Designing a nanobody against ribosome-binding factor A

The target is ribosome-binding factor A from an unclassified Lentisphaerota bacterium: MPAPDRMVRVNEILKREIADLLEKEKLMDGEYLVSVTGVSTSPNLRNAFVGISVLGGNEQIERDILRSLYKRRKELQRIIAHDLKLKYTPVLHFKTDRNIEAGDKVLQILKGLENDETHDS

The starting nanobody is: QVQLQESGGGLVQPGGSLRLSCAASGSTLSTYVVGWYRQAPGKQREQVATIEPGDITDYADSVKGRFTISRDNAKNTVYLQMNSLKPEDTAVYYCNAMTPKNFGIVIESWGQGTQVTVSS

The two are predicted to dock like this:
């Protein structure tokens, strides 16, 4: 592994702060526990992809949670930027880990059938 | 690695319309955050519109109500419908696609840009 760099530290700080914020927001009246599975941030801190999972939830509940997060996206972004004293307010892009992993596998299979010489992952 | 090609730019009179296209190859856009950005001479590049997986959209205040971003997954293409064009919309318009990758990295791809000129 290369030595830790600034982005690894930024991602961990954002992961922790976003997790704390989502816990306080009591999504779906607190019926489900939402955890942050990871954060991937652009180097200029303008965009952050936030992976989430819902403990005890199913695909429909995950979709409902995502819809709730996007409805409040700008508020959540403002709070995070304020609390971390960021120069720019990052745009938060919420995703579930199930959707990311399943989509990649399907795309790899389809690309393999259409173009054997591609290097898409 | 997604590759992006914009098209649909041109010269149009104020009040006119254009539809920009961003066609992708090398990967499907359905799982990417895709956006249109523009840069006028001497100015910083600015966000115009974005579309998330699941088709949630966001727009700059200056274009709300006039521009519409949309996605056609079958054609692997994202569009920007630009109505009621004004001279201040004159810029090079760029397509951008973003997705997370291994080890917490965000990967961005940019198209080459297409010129939109609004003048009488």

The site spans a sheet carrying target S40, F49, H93 and K95, and a helix carrying target Y70 and R73. Nanobody CDR3 lies against the sheet, while CDR2 meets the helix. Numbering is sequential along each chain, not an antibody scheme, and residues belong to the nanobody unless marked as the target's. All structures and outcomes here come from computational predictions of the interface, not from measurements.

What happens when G54S, P100N, F103W and I105G are combined, where only P100 has a firm contact, with target F49? The modelled interface improves, and this mutant becomes the best design so far. The pose shifts, and N100 hydrogen-bonds to target K95. W103 covers target G38 to S40 and F49 to G51, where the glycines plausibly leave room for a broad ring.

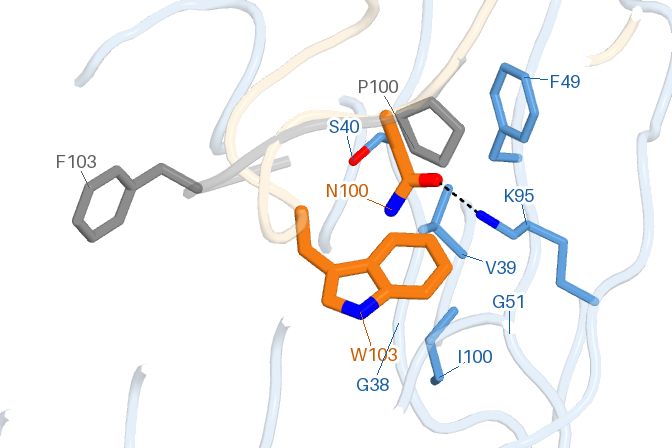
F103W and P100N near target G38, F49, G51 and K95, with old side chains gray, new ones orange and target residues blue. Each close-up shows one of several predicted models, with close polar atoms joined by dashes; the description keeps to bonds found in a majority of the models.

D58 now pairs with target R73, N102 has no steady partner, and V106 rests on target S40 to S42 and F49. What do D58M, N102Q and V106W do? Predicted affinity hardly moves, so they are not kept. W106 reaches target P43 and N47, and the Q102 backbone bonds to target S40, but losing the D58 salt bridge may offset these gains.

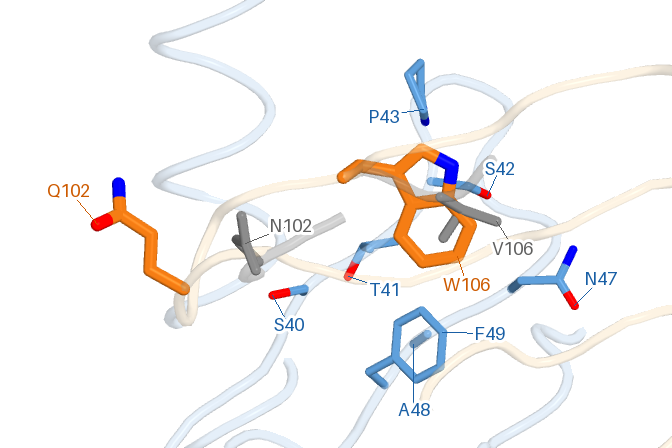
V106W and N102Q beside target S40 to P43, N47 and F49.

How about S54Y, M98L, T99I and V106I, where S54 grazes target L66, T99 grazes target F49 and K95, and M98 and V106 sit on the sheet? This mutant is predicted to bind worse. L98 and I106 retain the old partners and Y54 leans on target L66, but the pose shifts. Lost hydrogen bonds from N100 and W103 may be the cost.

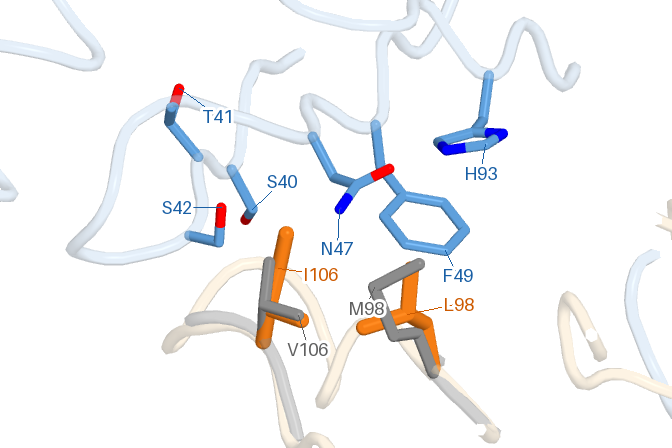
V106I and M98L near target S40, N47 and F49, with the old binder laid onto the new pose.

M98 touches target N47 and F49, N100 bonds to target K95, and G105 brushes target S40. Do M98L, N100D and G105P make a difference? Very little, and the best design so far stands. D100 forms a salt bridge with target K95, perhaps worth no more than the neutral bond because charges must shed water to pair.

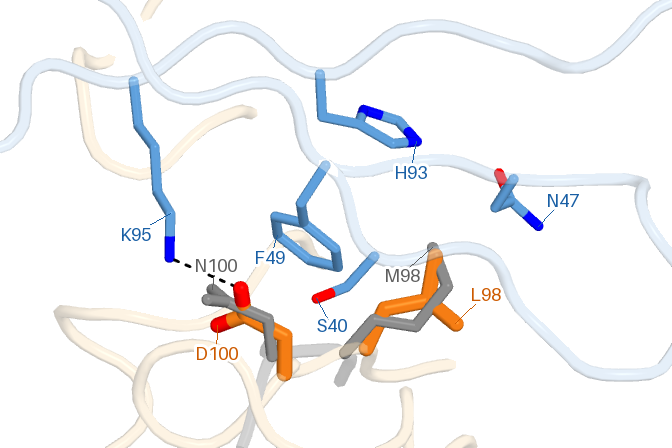
N100D and M98L with target N47, F49 and K95.

What of I56V, T99N and G105P, given that I56 lies along target L66, R67 and Y70 while the others skim the sheet? The modelled interface is about as good as before, and nothing is adopted. The shorter V56 keeps only target Y70, while N99 bonds to target K95, so losses and gains may cancel.

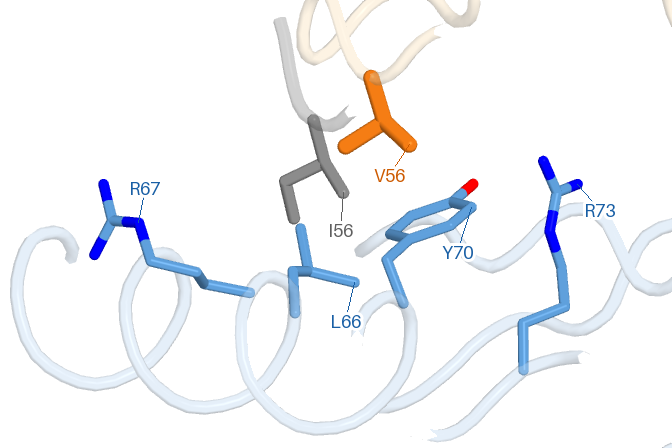
I56V facing target L66, R67 and Y70.

T31 and Y32 lack steady contacts, and T99 only just reaches the sheet. What follows from T31G, Y32N and T99I? Predicted affinity increases, and all three carry forward. In a shifted pose, the G31 backbone takes over from N100 in bonding to target K95, and P53 settles against target F49 and K95. Smaller CDR1 residues may allow a closer approach.

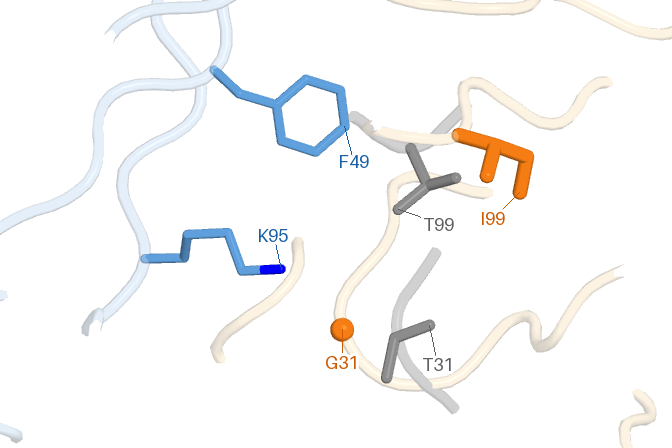
T31G and T99I near target F49 and K95.

N32, M98, N100 and V106 all meet target F49, N32 only lightly. How do N32L, M98Y, N100W and V106L fare? The modelled interface deteriorates sharply. No reliable pose emerges, so crowding by the larger side chains is only a guess.

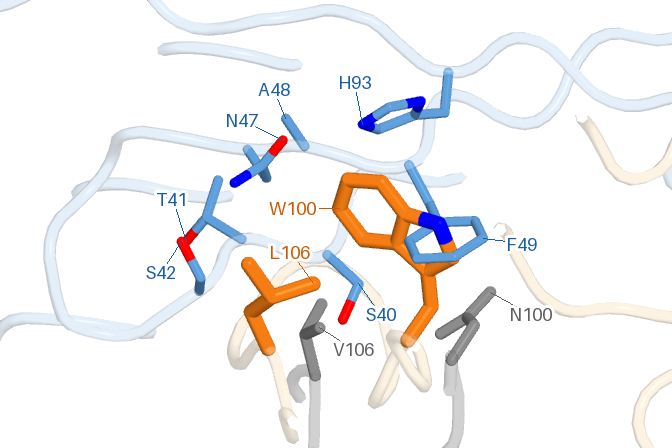
N100W and V106L near target S40 and F49, with the mutant laid onto the earlier pose.

What about S30E, M98L, K101L and G105Y, where S30 and K101 have no steady partners, M98 touches target N47, F49 and H93, and the G105 backbone bonds to target S40? The mutant is predicted to bind better and becomes the best design so far. Y105 keeps that bond and reaches target P2, M7 and P43, while V106 gains a backbone-to-backbone bond with target T41. A ring among prolines and methionine is a plausible gain, though no mutant isolates it.

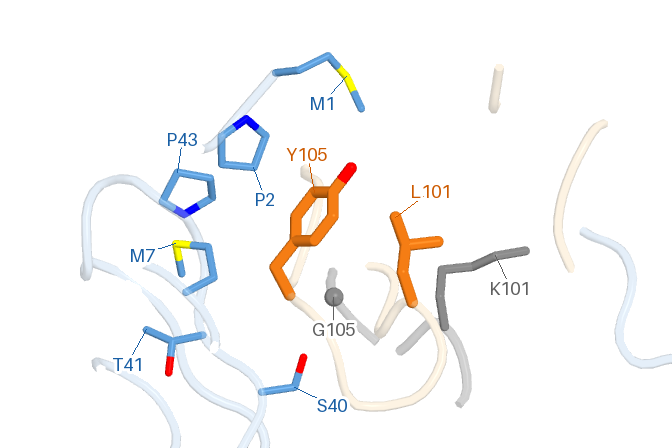
G105Y and K101L with target P2, M7, S40 and P43.

With Y105 so placed, N32 brushing target F49, and N100 and V106 bonded to target S40 and T41, what do N32D, N100E, Y105W and V106W bring? Predicted affinity decreases greatly. E100 pairs with target K95, but the pose shifts, G31 loses its bond and W105 finds no steady contact. V106W was tolerated earlier, so the other mutations, or two adjacent tryptophans, may be responsible.

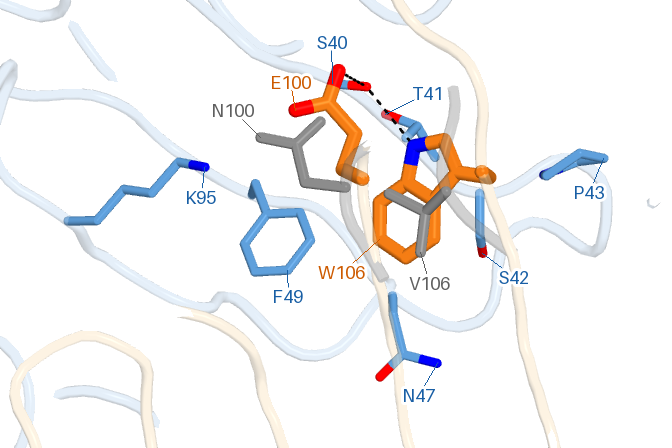
V106W and N100E near target S40, F49 and K95, with the old binder laid onto the new pose.

Would I56D, Y105F and V106I help or hurt, with I56 on the helix, Y105 against target P2, M7 and P43, and V106 bonded to target T41? The modelled interface deteriorates. D56 retains only target Y70, F105 moves to target L110, and I106 lacks the backbone bond. Even similar side chains may seat this loop differently.

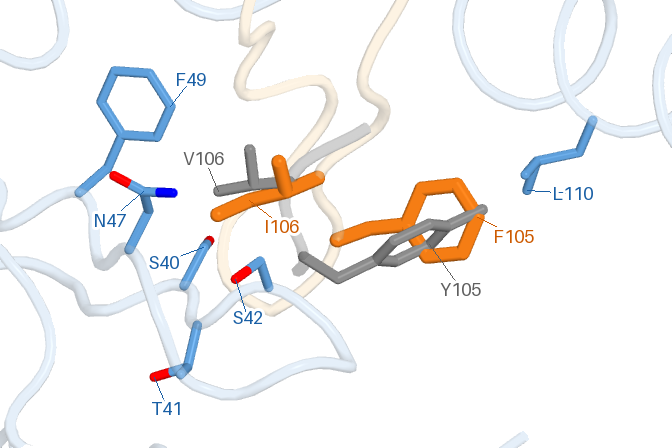
V106I and Y105F near target T41, F49 and L110, with the old binder laid onto the new pose.

E52 bonds to target Y70 and H93 and pairs with target R73. I56 meets the helix, L98 the sheet, and the G104 backbone target N11. What comes of E52M, I56L, L98Y and G104H? The result is predicted to bind far worse. M52 and L56 touch only target Y70, and Y98 bonds to target N47 but leaves target H93. Methionine cannot replace the polar links of E52, which is one likely cost.

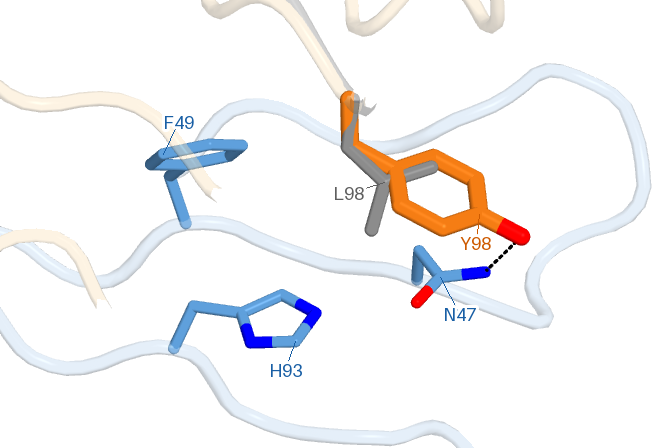
L98Y beside target N47, F49 and H93.

The G31 and G104 backbones bond to target K95 and N11, and L98 reaches target H93. How do G31S, L98I and G104P compare? Predicted affinity decreases. S31 keeps its bond, but I98 misses target H93 and P104 trades its bond for contact with target M7. Rigid proline may reshape the loop, since W103 also slips off target G38, V39 and F49.

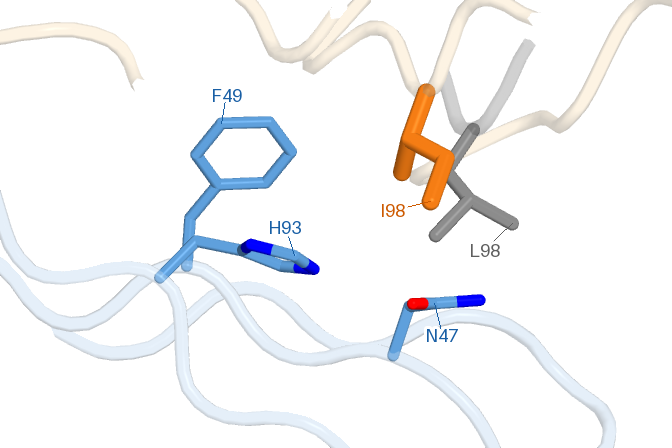
L98I beside target N47, F49 and H93.

What if E52A, N100R and Y105D replace the residues meeting target R73, S40 and P43, respectively? The modelled interface deteriorates badly. A52 makes no polar links, D105 has no steady partner, and R100 sits near the likewise positive target K95. Lost contacts and repulsion probably add up.

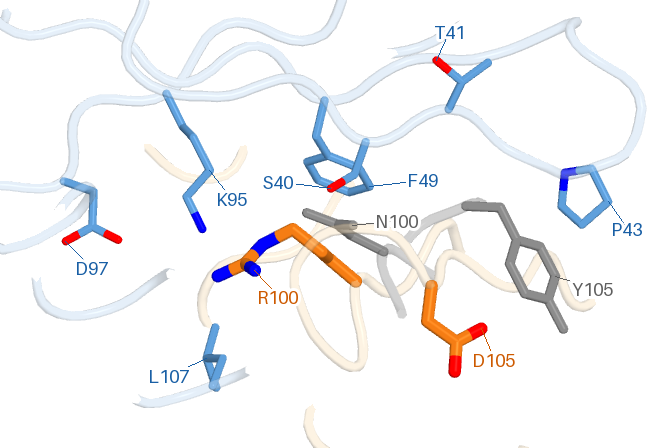
N100R and Y105D with target S40, P43, F49 and K95.

Where do G31N, I56T and L98F lead, starting from contacts with target K95, the helix and the sheet, respectively? Predicted affinity decreases steeply. N31 adds hydrogen bonds to target T96, but the pose shifts, T56 and F98 lose partners, and P53 and N100 leave target F49. The new bonds apparently cannot repay the lost packing.

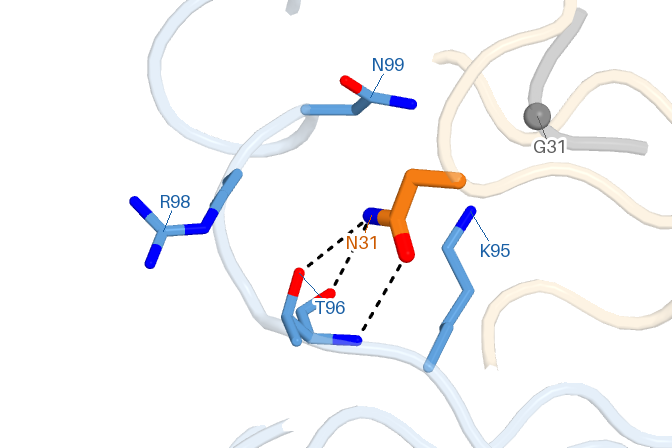
G31N near target K95 and T96.

S54 grazes target L66 and F94, G104 bonds to target N11, Y105 rests on target P2, M7 and P43, and I107 has no steady contact. What is the effect of S54K, G104R, Y105G and I107L? This mutant is predicted to bind worse. K54 leans on target L66, but R104 and V106 lack the earlier backbone bonds and G105 has no ring to offer, which probably loosens the loop.

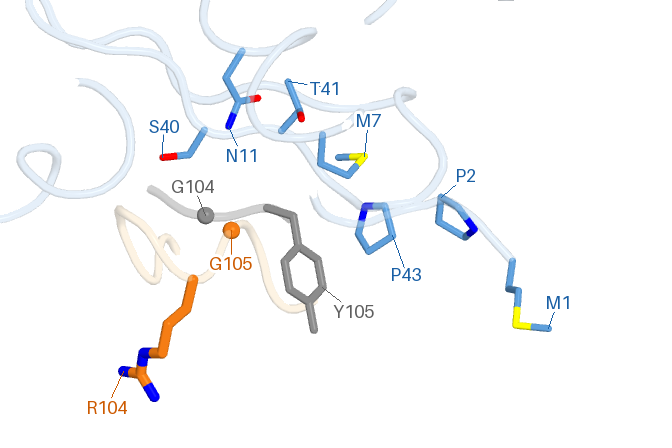
Y105G and G104R with target P2, M7, N11 and P43.

The best design overall combines the mutations of the first, sixth and eighth mutants and, with a confidently modelled interface, is predicted to bind far better than the start: QVQLQESGGGLVQPGGSLRLSCAASGSTLEGNVVGWYRQAPGKQREQVATIEPSDITDYADSVKGRFTISRDNAKNTVYLQMNSLKPEDTAVYYCNALINLNWGYVIESWGQGTQVTVSS

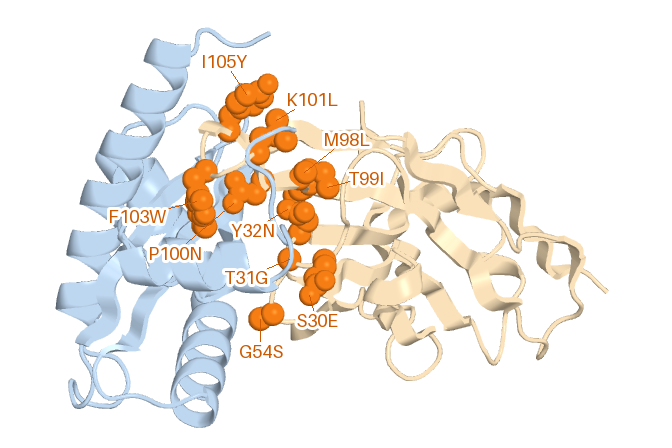
The final complex, with the target pale blue, the nanobody pale orange and side chains that differ from the start as orange spheres.

The predictions favor a CDR3 with aromatic W103 across the sheet and Y105 against target P2, M7 and P43, joined by flexible G104. Around target F49 they favor modest nonpolar side chains at V33, P53, L98 and V106, along with polar N100 bonding to target S40 and small G31 beside target K95. At the helix they favor acidic E52 for target Y70 and R73, and hydrophobic I56 alongside.

Because the mutations come in groups, individual blame is uncertain. Still, the predictions argue against removing the acid at 52, putting rings at 98, placing a positive charge at 100, or replacing G104 or Y105. New hydrogen bonds and salt bridges offer little predicted benefit when established packing is lost.